The starting design is a 92-residue minibinder that lays its β-sheet across a helix of the target, a probable branched-chain-amino-acid aminotransferase. The structures and the effects on binding described here are all computed, not measured.

Target: MSFPLDDRGLLLGDGLFETMLWVDGGLPRLDAHLARMAAGCETLGLPLFDISEARALCWAAPAEAGVDGIRAAVRLTLTAGSGGRGLDRPAAPAPRLAATAAAAPVVTTPADLALAKTRRNEGSPAARLKTLSYVDNVLARAEARAAGADEAVMRNNHGDLACAGAANLFWIAGGRLFTPALHCGVLSGLTRARVLDLARQLDVEVHEVATGAEALDEAEAVFLTNSLIGVRPVRRFEGETFGPHPLVERLRAAV

Starting design: MKIKAVIYGEDGEEGKQKKFKSVEELKEYLKKEYPDVSIKFDGILLRINFKIYVFKGKDKDGNLYELVVLADKDSDDDDIRKLEYKVEDEEE

Here is the predicted structure of the unmutated complex.
């Protein structure tokens, strides 16, 4: 089924999405993704969706797309539904759910990054959610591609590092692990959380910080995280190059 | 008739989709691998080329399960509903 043209997800980006890994016939992080979407509904003031329906749609999507025999990404989309007037939602909201799937082969290469001019708005709660309003991330990715890179590094309006276009950002310096703090306009990534926990279990100091892009100039390593890539090492950022790093390799194997 | 199904508990960690040649084969699988789980039909989601059948499950300790069955759109609902199964209390 397609969404109607009067759906608020289409018209206003009023909704949320989750992208999760399908591997070996399973969705290993399904409930974590659904919990994050549920928390997003609370923040946006949307009614809680039917969890059983969401699970059923996600489980069926790879077979419906003909990709259930390979590694795939499942996208669950929730919209605020149709109705209301302008920005005002209807008195009785009728949210819609849909799931789709597409092949998602393993990414085996390190990433090249470029600094984007497009900013995250850390003053908006939406910057910490996976809303359907992703145009800024699309623009940042396009800047990176025009510069010959694979991904963008995005800063917020204070000039602090936030994330990549579709991933959380980490770096290692002085044997310590750093990532931008959530208040910098950062999605609370599921893989980000796992990496922080794993690093603590390894007795590595972890720091969630607000700092500018110059922090990457002297980094021992840089890497990206999301639910599809796991941990992806970075090879290059703005003239700086990074080689393999034992902690990154260990985190990549464990995540 | 070929069907695909997954059954998983509240924590979700054991879910792997499997193929079955028939409802009978799936029913035997459930009896073998989940002998203490009662299965009750919950509903159908209609898709263009598929039906998605949802069942709720519960074992004797109160642990909750979900069974999701993907079948062709022309599948017989009554045949799929034969997956319903109630585990009797211990022999008294």
């Amino acid at each position: 089924m397609s969404f109607p043209l009067d759906d608020r997800g289409l018209l206003l980006g009023d909704g949320l999405f989750e992208t999760m890994l399908w591997v070996d016939g399973g969705l290993p992080r399904l409930d974590a993704h659904l919990a994050r979407m549920a928390a997003g509904c609370e923040t946006l003031g949307l009614p809680l969706f039917d969890i059983s329906e969401a699970r059923a749609l996600c489980w069926a999507a790879p077979a419906e797309a003909g990709v259930d025999g390979i590694r795939a990404a499942v996208r669950l989309t929730l919209t605020a539904g149709s109705g209301g007037r302008g920005l005002d939602r209807p008195a009785a909201p009728a949210p819609r759910l849909a799931a789709t799937a597409a092949a998602a082969p393993v990414v085996t290469t390190p990433a090249d990054l470029a600094l984007a001019k497009t900013r995250r708005n850390e003053g908006s709660p939406a910057a910490r959610l996976k809303t359907l309003s992703y145009v800024d991330n699309v623009l940042a990715r396009a800047e990176a591609r025009a510069a010959g890179a694979d991904e963008a590094v995005m800063r917020n309006n204070h000039g602090d590092l936030a994330c990549a276009g579709a991933a959380n950002l980490f770096w290692i310096a002085g044997g310590r692990l750093f990532t931008p703090a959530l208040h910098c306009g950062v999605l609370s990534g599921l893989t980000r959380a796992r990496v922080l926990d794993l690093a603590r279990q390894l007795d590595v100091e972890v720091h969630e910080v607000a700092t500018g892009a110059e922090a990457l100039d002297e980094a021992e390593a840089v890497f990206l995280t999301n639910s599809l890539i796991g941990v992806r090492p970075v090879r290059r950022f703005e003239g700086e190059t990074f080689g393999p790093h034992p902690l990154v390799e260990r985190l990549r194997a464990a995540v | 008739m070929k069907i695909k199904a997954v059954i998983y508990g509240e924590d979700g960690e054991e879910g792997k989709q499997k193929k079955f040649k028939s409802v009978e084969e799936l029913k035997e699988y459930l009896k073998k691998e989940y002998p203490d789980v009662s299965i009750k039909f919950d509903g159908i989601l209609l898709r263009i080329n598929f039906k998605i059948y949802v069942f709720k499950g519960k074992d004797k300790d109160g642990n909750l399960y979900e069974l999701v069955v993907l079948a062709d759109k022309d599948s017989d609902d009554d045949d799929i509903r034969k997956l319903e199964y109630k585990v009797e209390d211990e022999e008294e």

Binder V6, Y8 and V68 gather around target W59, while L45, I52 and L70 cover neighbouring parts of the helix. Around them, binder K4, R47 and E66 form salt bridges with target D68, E64 and R55, respectively. Binder Q17 rests on target W22 and pairs backbones with G25.

## Step 1: G43K, N49K

Neither G43, on a binder strand, nor N49, in a loop, holds a steady target contact. With both substitutions, the binder is expected to bind more tightly, and this becomes the working design. K43 forms a salt bridge with target D50, and K49 hydrogen-bonds to the target E64 backbone. Lysines plausibly suit this acidic surface, though either could be responsible.

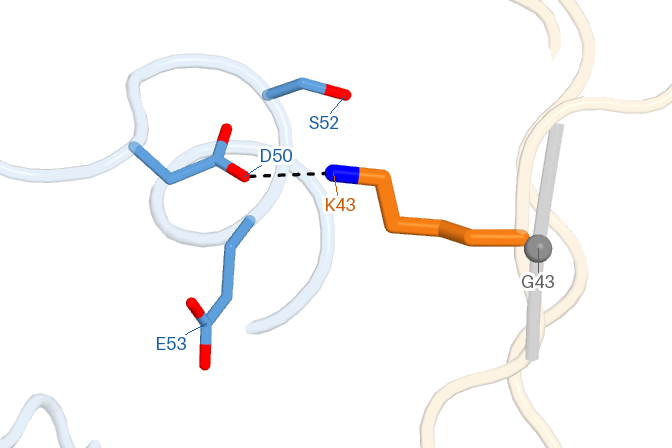
G43K near target D50, S52 and E53, with the old side chain gray, the new one orange and target residues blue. In every panel, a dashed line is a polar contact in that particular model; the text follows the consensus of the predictions, so the two can differ.

## Step 2: L45F, L46F

Binder L45 lies against target E53; its strand neighbour L46 has no lasting contact. The variant is predicted to perform on par with the working design and is not kept. F45 also reaches target A56, but binder R47 loses its salt bridge, so gains and losses may cancel.

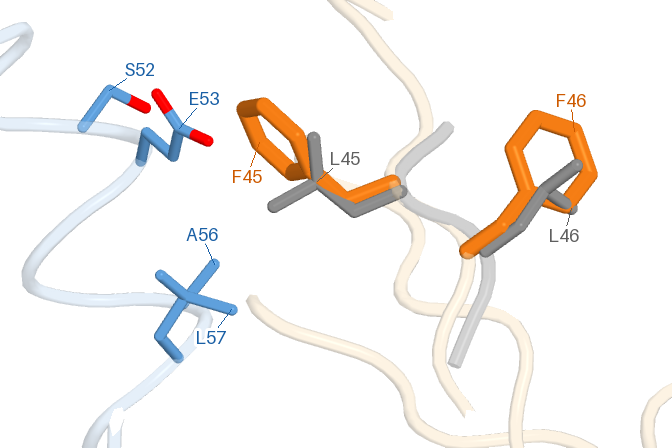
L45F and L46F beside target S52, E53, A56 and L57.

## Step 3: Q17D, L45I, F50Y

Binder Q17 touches target W22, G25 and W59, L45 touches E53, and F50 covers A63 and E64. The prediction is a far worse binder, which is discarded. D17 puts a negative charge near target D68, making repulsion a likely cause, though Y50 also loses target A63.

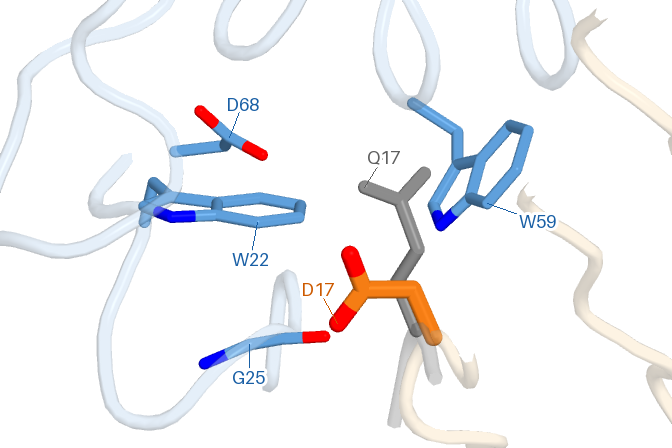
Q17D among target W22, G25, W59 and D68.

## Step 4: K4R, L46K, R47L

Binder K4 pairs with target D68, L46 is free, and R47 lies on target L57 while pairing with E64. With these substitutions in place, predicted binding stays level, and the working design stands. R4 keeps its salt bridge and adds packing on target W59 and A63. L47 still touches target E64, so the lost charge pair seems dispensable or compensated.

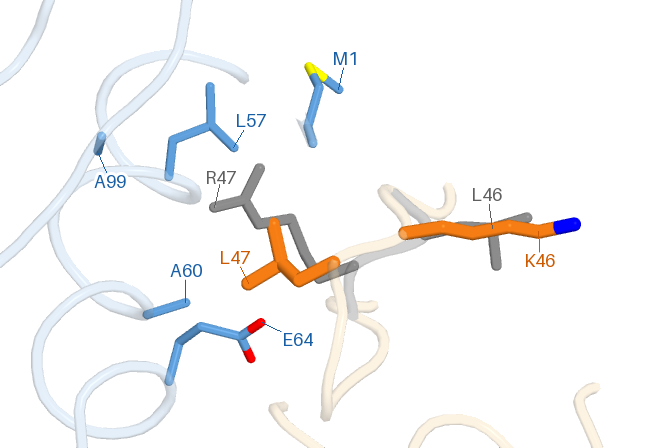
R47L and L46K with target M1, L57, A60, E64 and A99.

## Step 5: R47W, I48Y, V68I

Binder R47 meets target L57 and E64, I48 grazes M1, and V68 sits on A56 and W59. Modelled recognition is poorer than in the working design, so the variant is dropped. W47 spreads onto target M1 and A98, Y48 hydrogen-bonds to M1, and I68 keeps the same partners. These richer contacts do not explain the decline.

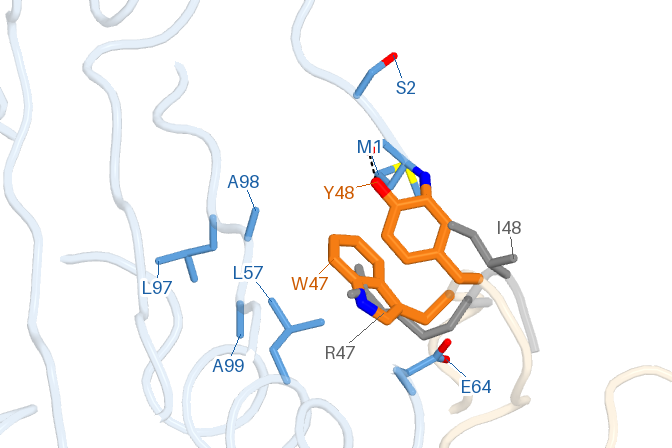
R47W and I48Y with target M1, S2, L57, E64 and L97 to A99.

## Step 6: Y8H, E13D, I48P

On the binder's first strand, Y8 leans on target R55; in the loops, E13 is free and I48 brushes target M1. This variant is expected to bind more tightly and becomes the working design. H8 stays on target R55, D13 just reaches P28, and P48 settles against M1. Proline may steady its loop, but the contacts change too little to settle the cause.

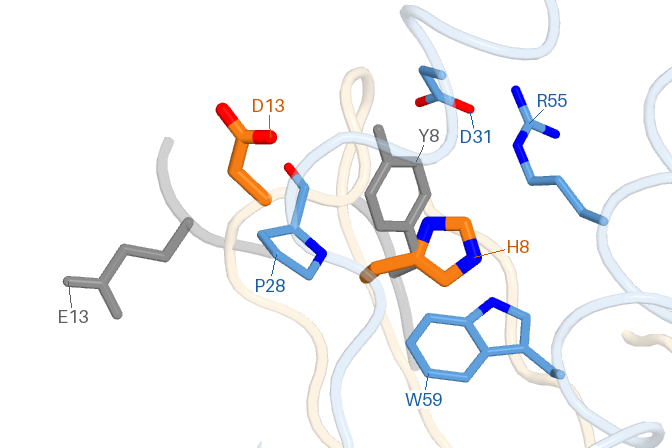
Y8H and E13D near target P28, D31, R55 and W59.

## Step 7: K16R, I52V, E88P

Binder K16 skims target D24 and G25, I52 covers A56 and A60, and E88 has no partner. In the model, the variant performs on par with the working design, which stays. R16 hydrogen-bonds to the target D24 backbone, perhaps offsetting the shorter V52's faint contact with the alanines.

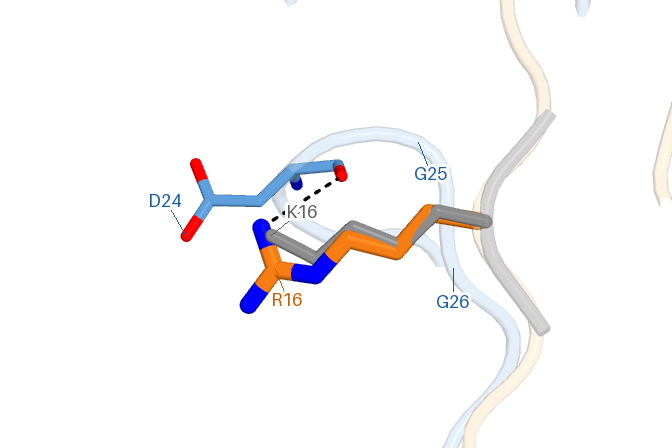
K16R beside target D24, G25 and G26.

## Step 8: G12A, P48R, I52M

Binder G12 is just within reach of target D31, P48 rests on M1, and I52 on A56 and A60. The result is a worse predicted binder, and it is set aside. A12 gains target L30, D31 and R55, and M52 adds L57. However, R48 leaves target M1 and binder D11 comes close to the like-charged target D31; either might outweigh the gains.

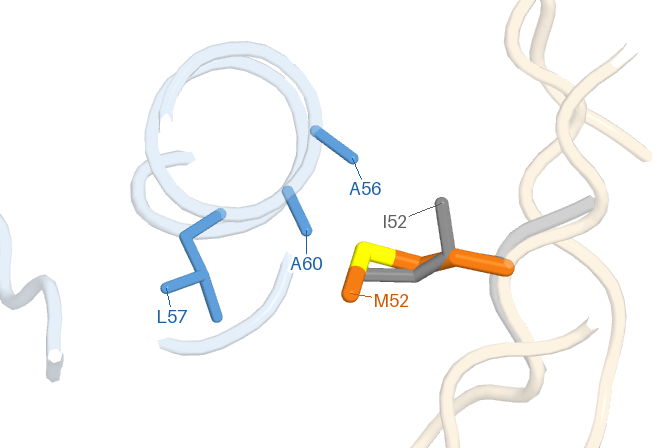
I52M over target A56, L57 and A60.

## Step 9: V6G, Q17M, E66Q

Binder V6 and Q17 both touch target W59, and E66 bonds to target S52 and R55. Predicted binding falls steeply, and none of these is kept. G6 abandons the tryptophan, M17 cannot make glutamine's side-chain hydrogen bond to its backbone, and neutral Q66 forfeits the salt bridge. Any of these losses could contribute.

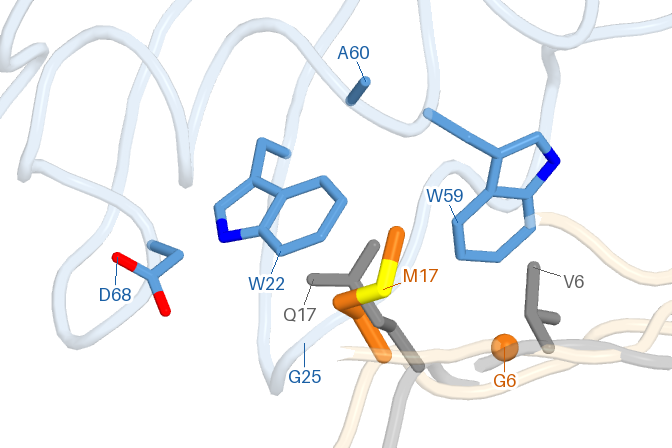
Q17M and V6G with target W22, G25, W59, A60 and D68.

## Step 10: V6Y, D11N, R47H

Binder V6 sits on target W59, D11 has no stable contact, and R47 meets target L57 and E64. Computed recognition is poorer, so the working design is unchanged. Y6 reaches target W22 and the W59 backbone while binder Q17 loses W59, suggesting that the large ring displaces it. H47 trades the salt bridge for a hydrogen bond.

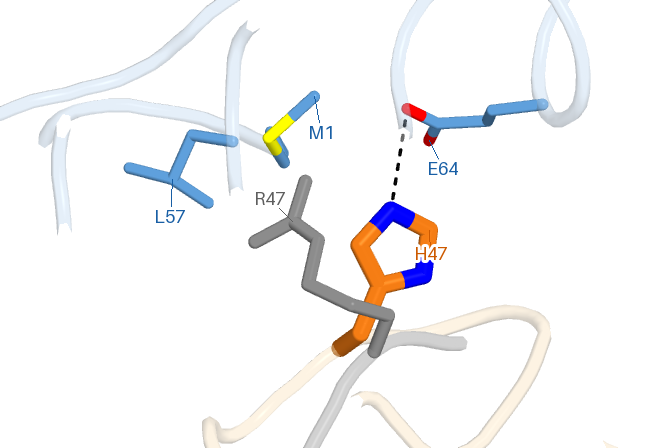
R47H near target M1, L57 and E64.

## Step 11: D13E, Q17E, L45V

Binder D13 grazes target P28, Q17 lies between W22 and W59, and L45 rests on E53. The variant is expected to bind much less tightly and is discarded. E17 loses target W59 and, like D17 earlier, brings an acid near target D68. The repetition points to repulsion, although V45 also retains only glancing contacts.

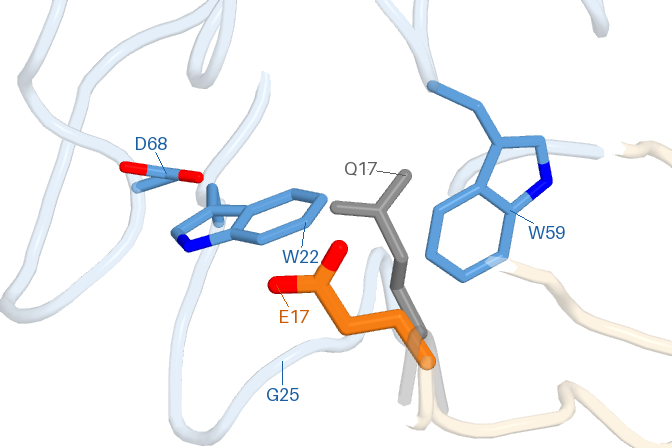
Q17E among target W22, G25, W59 and D68.

## Step 12: F50L, Y85I

Binder F50 covers target A63 and E64, while loop residue Y85 makes no regular contact. Predicted performance matches the working design, and the pair is not adopted. L50 covers the same two residues, so the aromatic ring appears unnecessary.

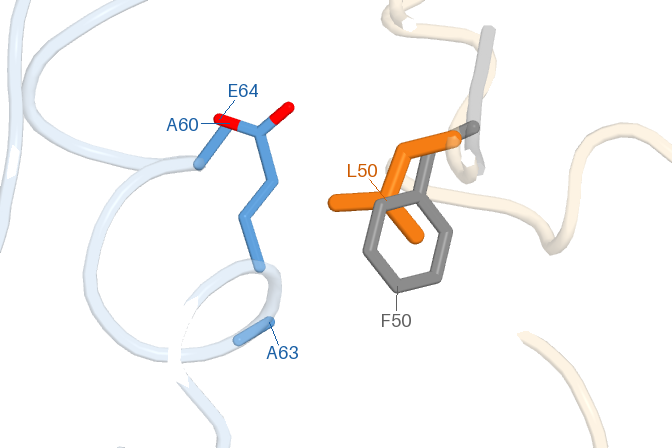
F50L over target A60, A63 and E64.

## Step 13: G15A, F50L, E66D

Binder G15 skims target G25, G26 and W59, F50 covers A63 and E64, and E66 engages S52 and R55. The model gives a better binder, which becomes the working design. A15 packs against target W59, and the shorter D66 keeps its hydrogen bond and salt bridge while nestling against target S52. Binder H8 gains target L30 and D31. L50 now touches only target E64 and made no apparent difference in step 12, so A15 and D66 are the likelier contributors.

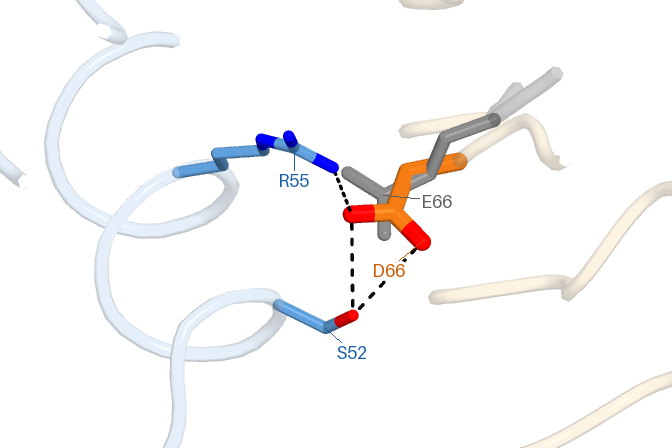
E66D beside target S52 and R55.

## Step 14: K16R, R47L, I52V

Binder K16 hydrogen-bonds to the target D24 backbone, R47 pairs with E64, and I52 spans A56, L57 and A60. Predicted binding holds level, so the working design remains. R16 shifts onto target G25 and G26, L47 loses the charge pair, and V52 keeps only target A60. A new salt bridge from binder K43 to target E53 may compensate.

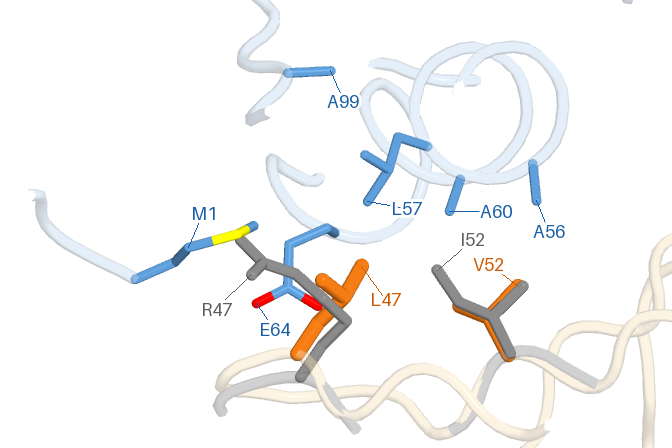
R47L and I52V with target M1, A56, L57, A60, E64 and A99.

## Step 15: D13S, I52Q, D66E

Binder D13 touches target P28, I52 covers A56, L57 and A60, and D66 engages S52 and R55. Modelled recognition is poorer, and the variant is dropped. Q52 hydrogen-bonds to the target A56 backbone but leaves L57 and A60, probably a poor exchange on a nonpolar patch. E66 keeps its polar bonds, yet binder H8 loses target L30 and D31.

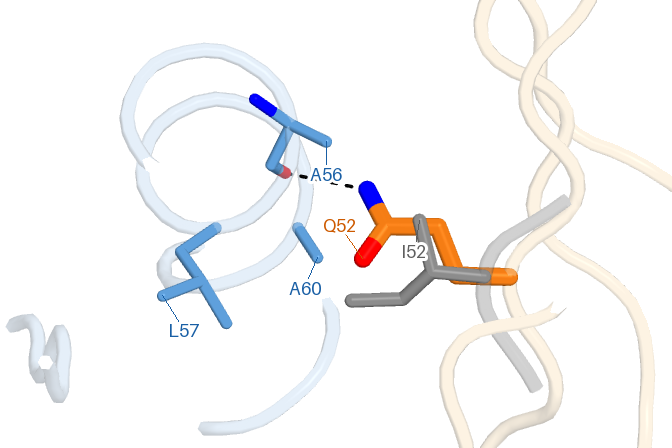
I52Q over target A56, L57 and A60.

## Step 16: R47L, Y85I, E92N

Of these binder residues, only R47 holds the target, at E64. The variant is expected to bind just as tightly and is not retained. L47 stays against target E64, and binder K49 adds packing and a backbone hydrogen bond there, possibly replacing the salt bridge.

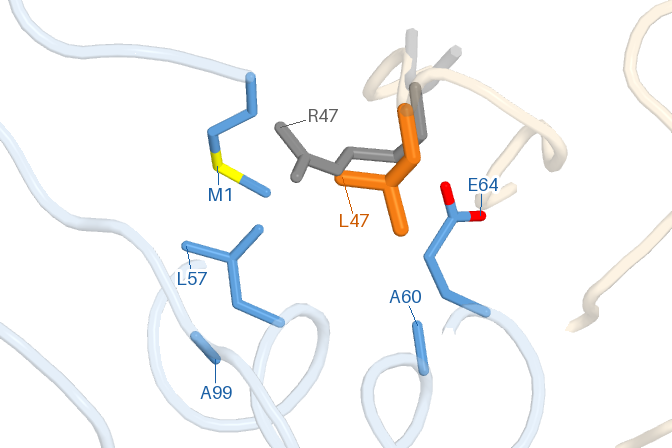
R47L with target M1, L57, A60, E64 and A99.

## Step 17: K16R, K21N, R47L

Binder K16 bonds to target D24, K21 is free, and R47 pairs with target E64. The variant is predicted to perform on par with the working design, which is kept. R16 moves to target G25 and G26, and binder P48 and K49 join L47 at target E64, again suggesting that this loop has several ways to hold on.

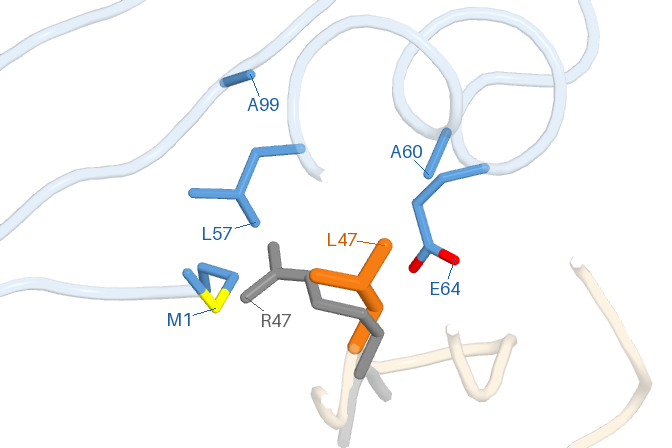
R47L near target M1, L57, A60, E64 and A99.

## What this target wants

The best design comes from step 13 and carries Y8H, E13D, G15A, G43K, I48P, N49K, F50L and E66D. It is predicted to bind far better than the start, with a confidently modelled interface.

Final design: MKIKAVIHGEDGDEAKQKKFKSVEELKEYLKKEYPDVSIKFDKILLRPKLKIYVFKGKDKDGNLYDLVVLADKDSDDDDIRKLEYKVEDEEE

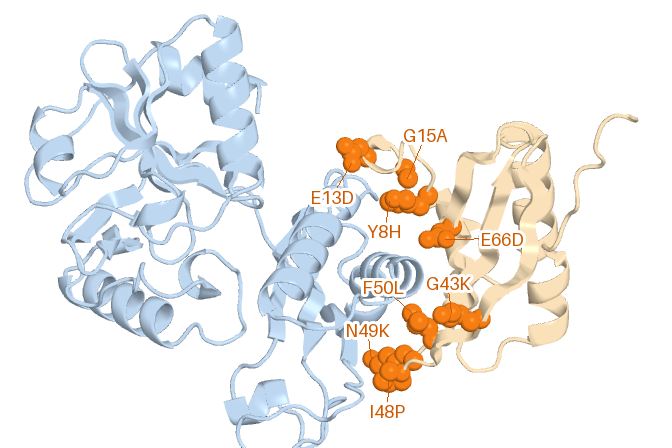
The final complex, with the target pale blue, the binder pale orange and side chains that differ from the start as orange spheres.

Because substitutions came in groups, individual preferences remain inferences. The predictions favor compact nonpolar side chains on the target helix: binder V6, A15 and V68 around target W59, with L45, I52 and L70 covering L57 and A60. At the rim, they favor binder K4 and K43 facing target D68 and D50, a short acid at binder 66 for target S52 and R55, and H8 beside target D31. Glutamine suits binder 17, between target W22 and W59.

Leucine appears tolerated at binder 47 and 50, and valine at 52. The predictions argue most strongly against an acid at binder 17, near target D68. Glycine or tyrosine at 6, tryptophan or histidine at 47, methionine or glutamine at 52, and a neutral side chain at 66 appear only in variants predicted to bind less well.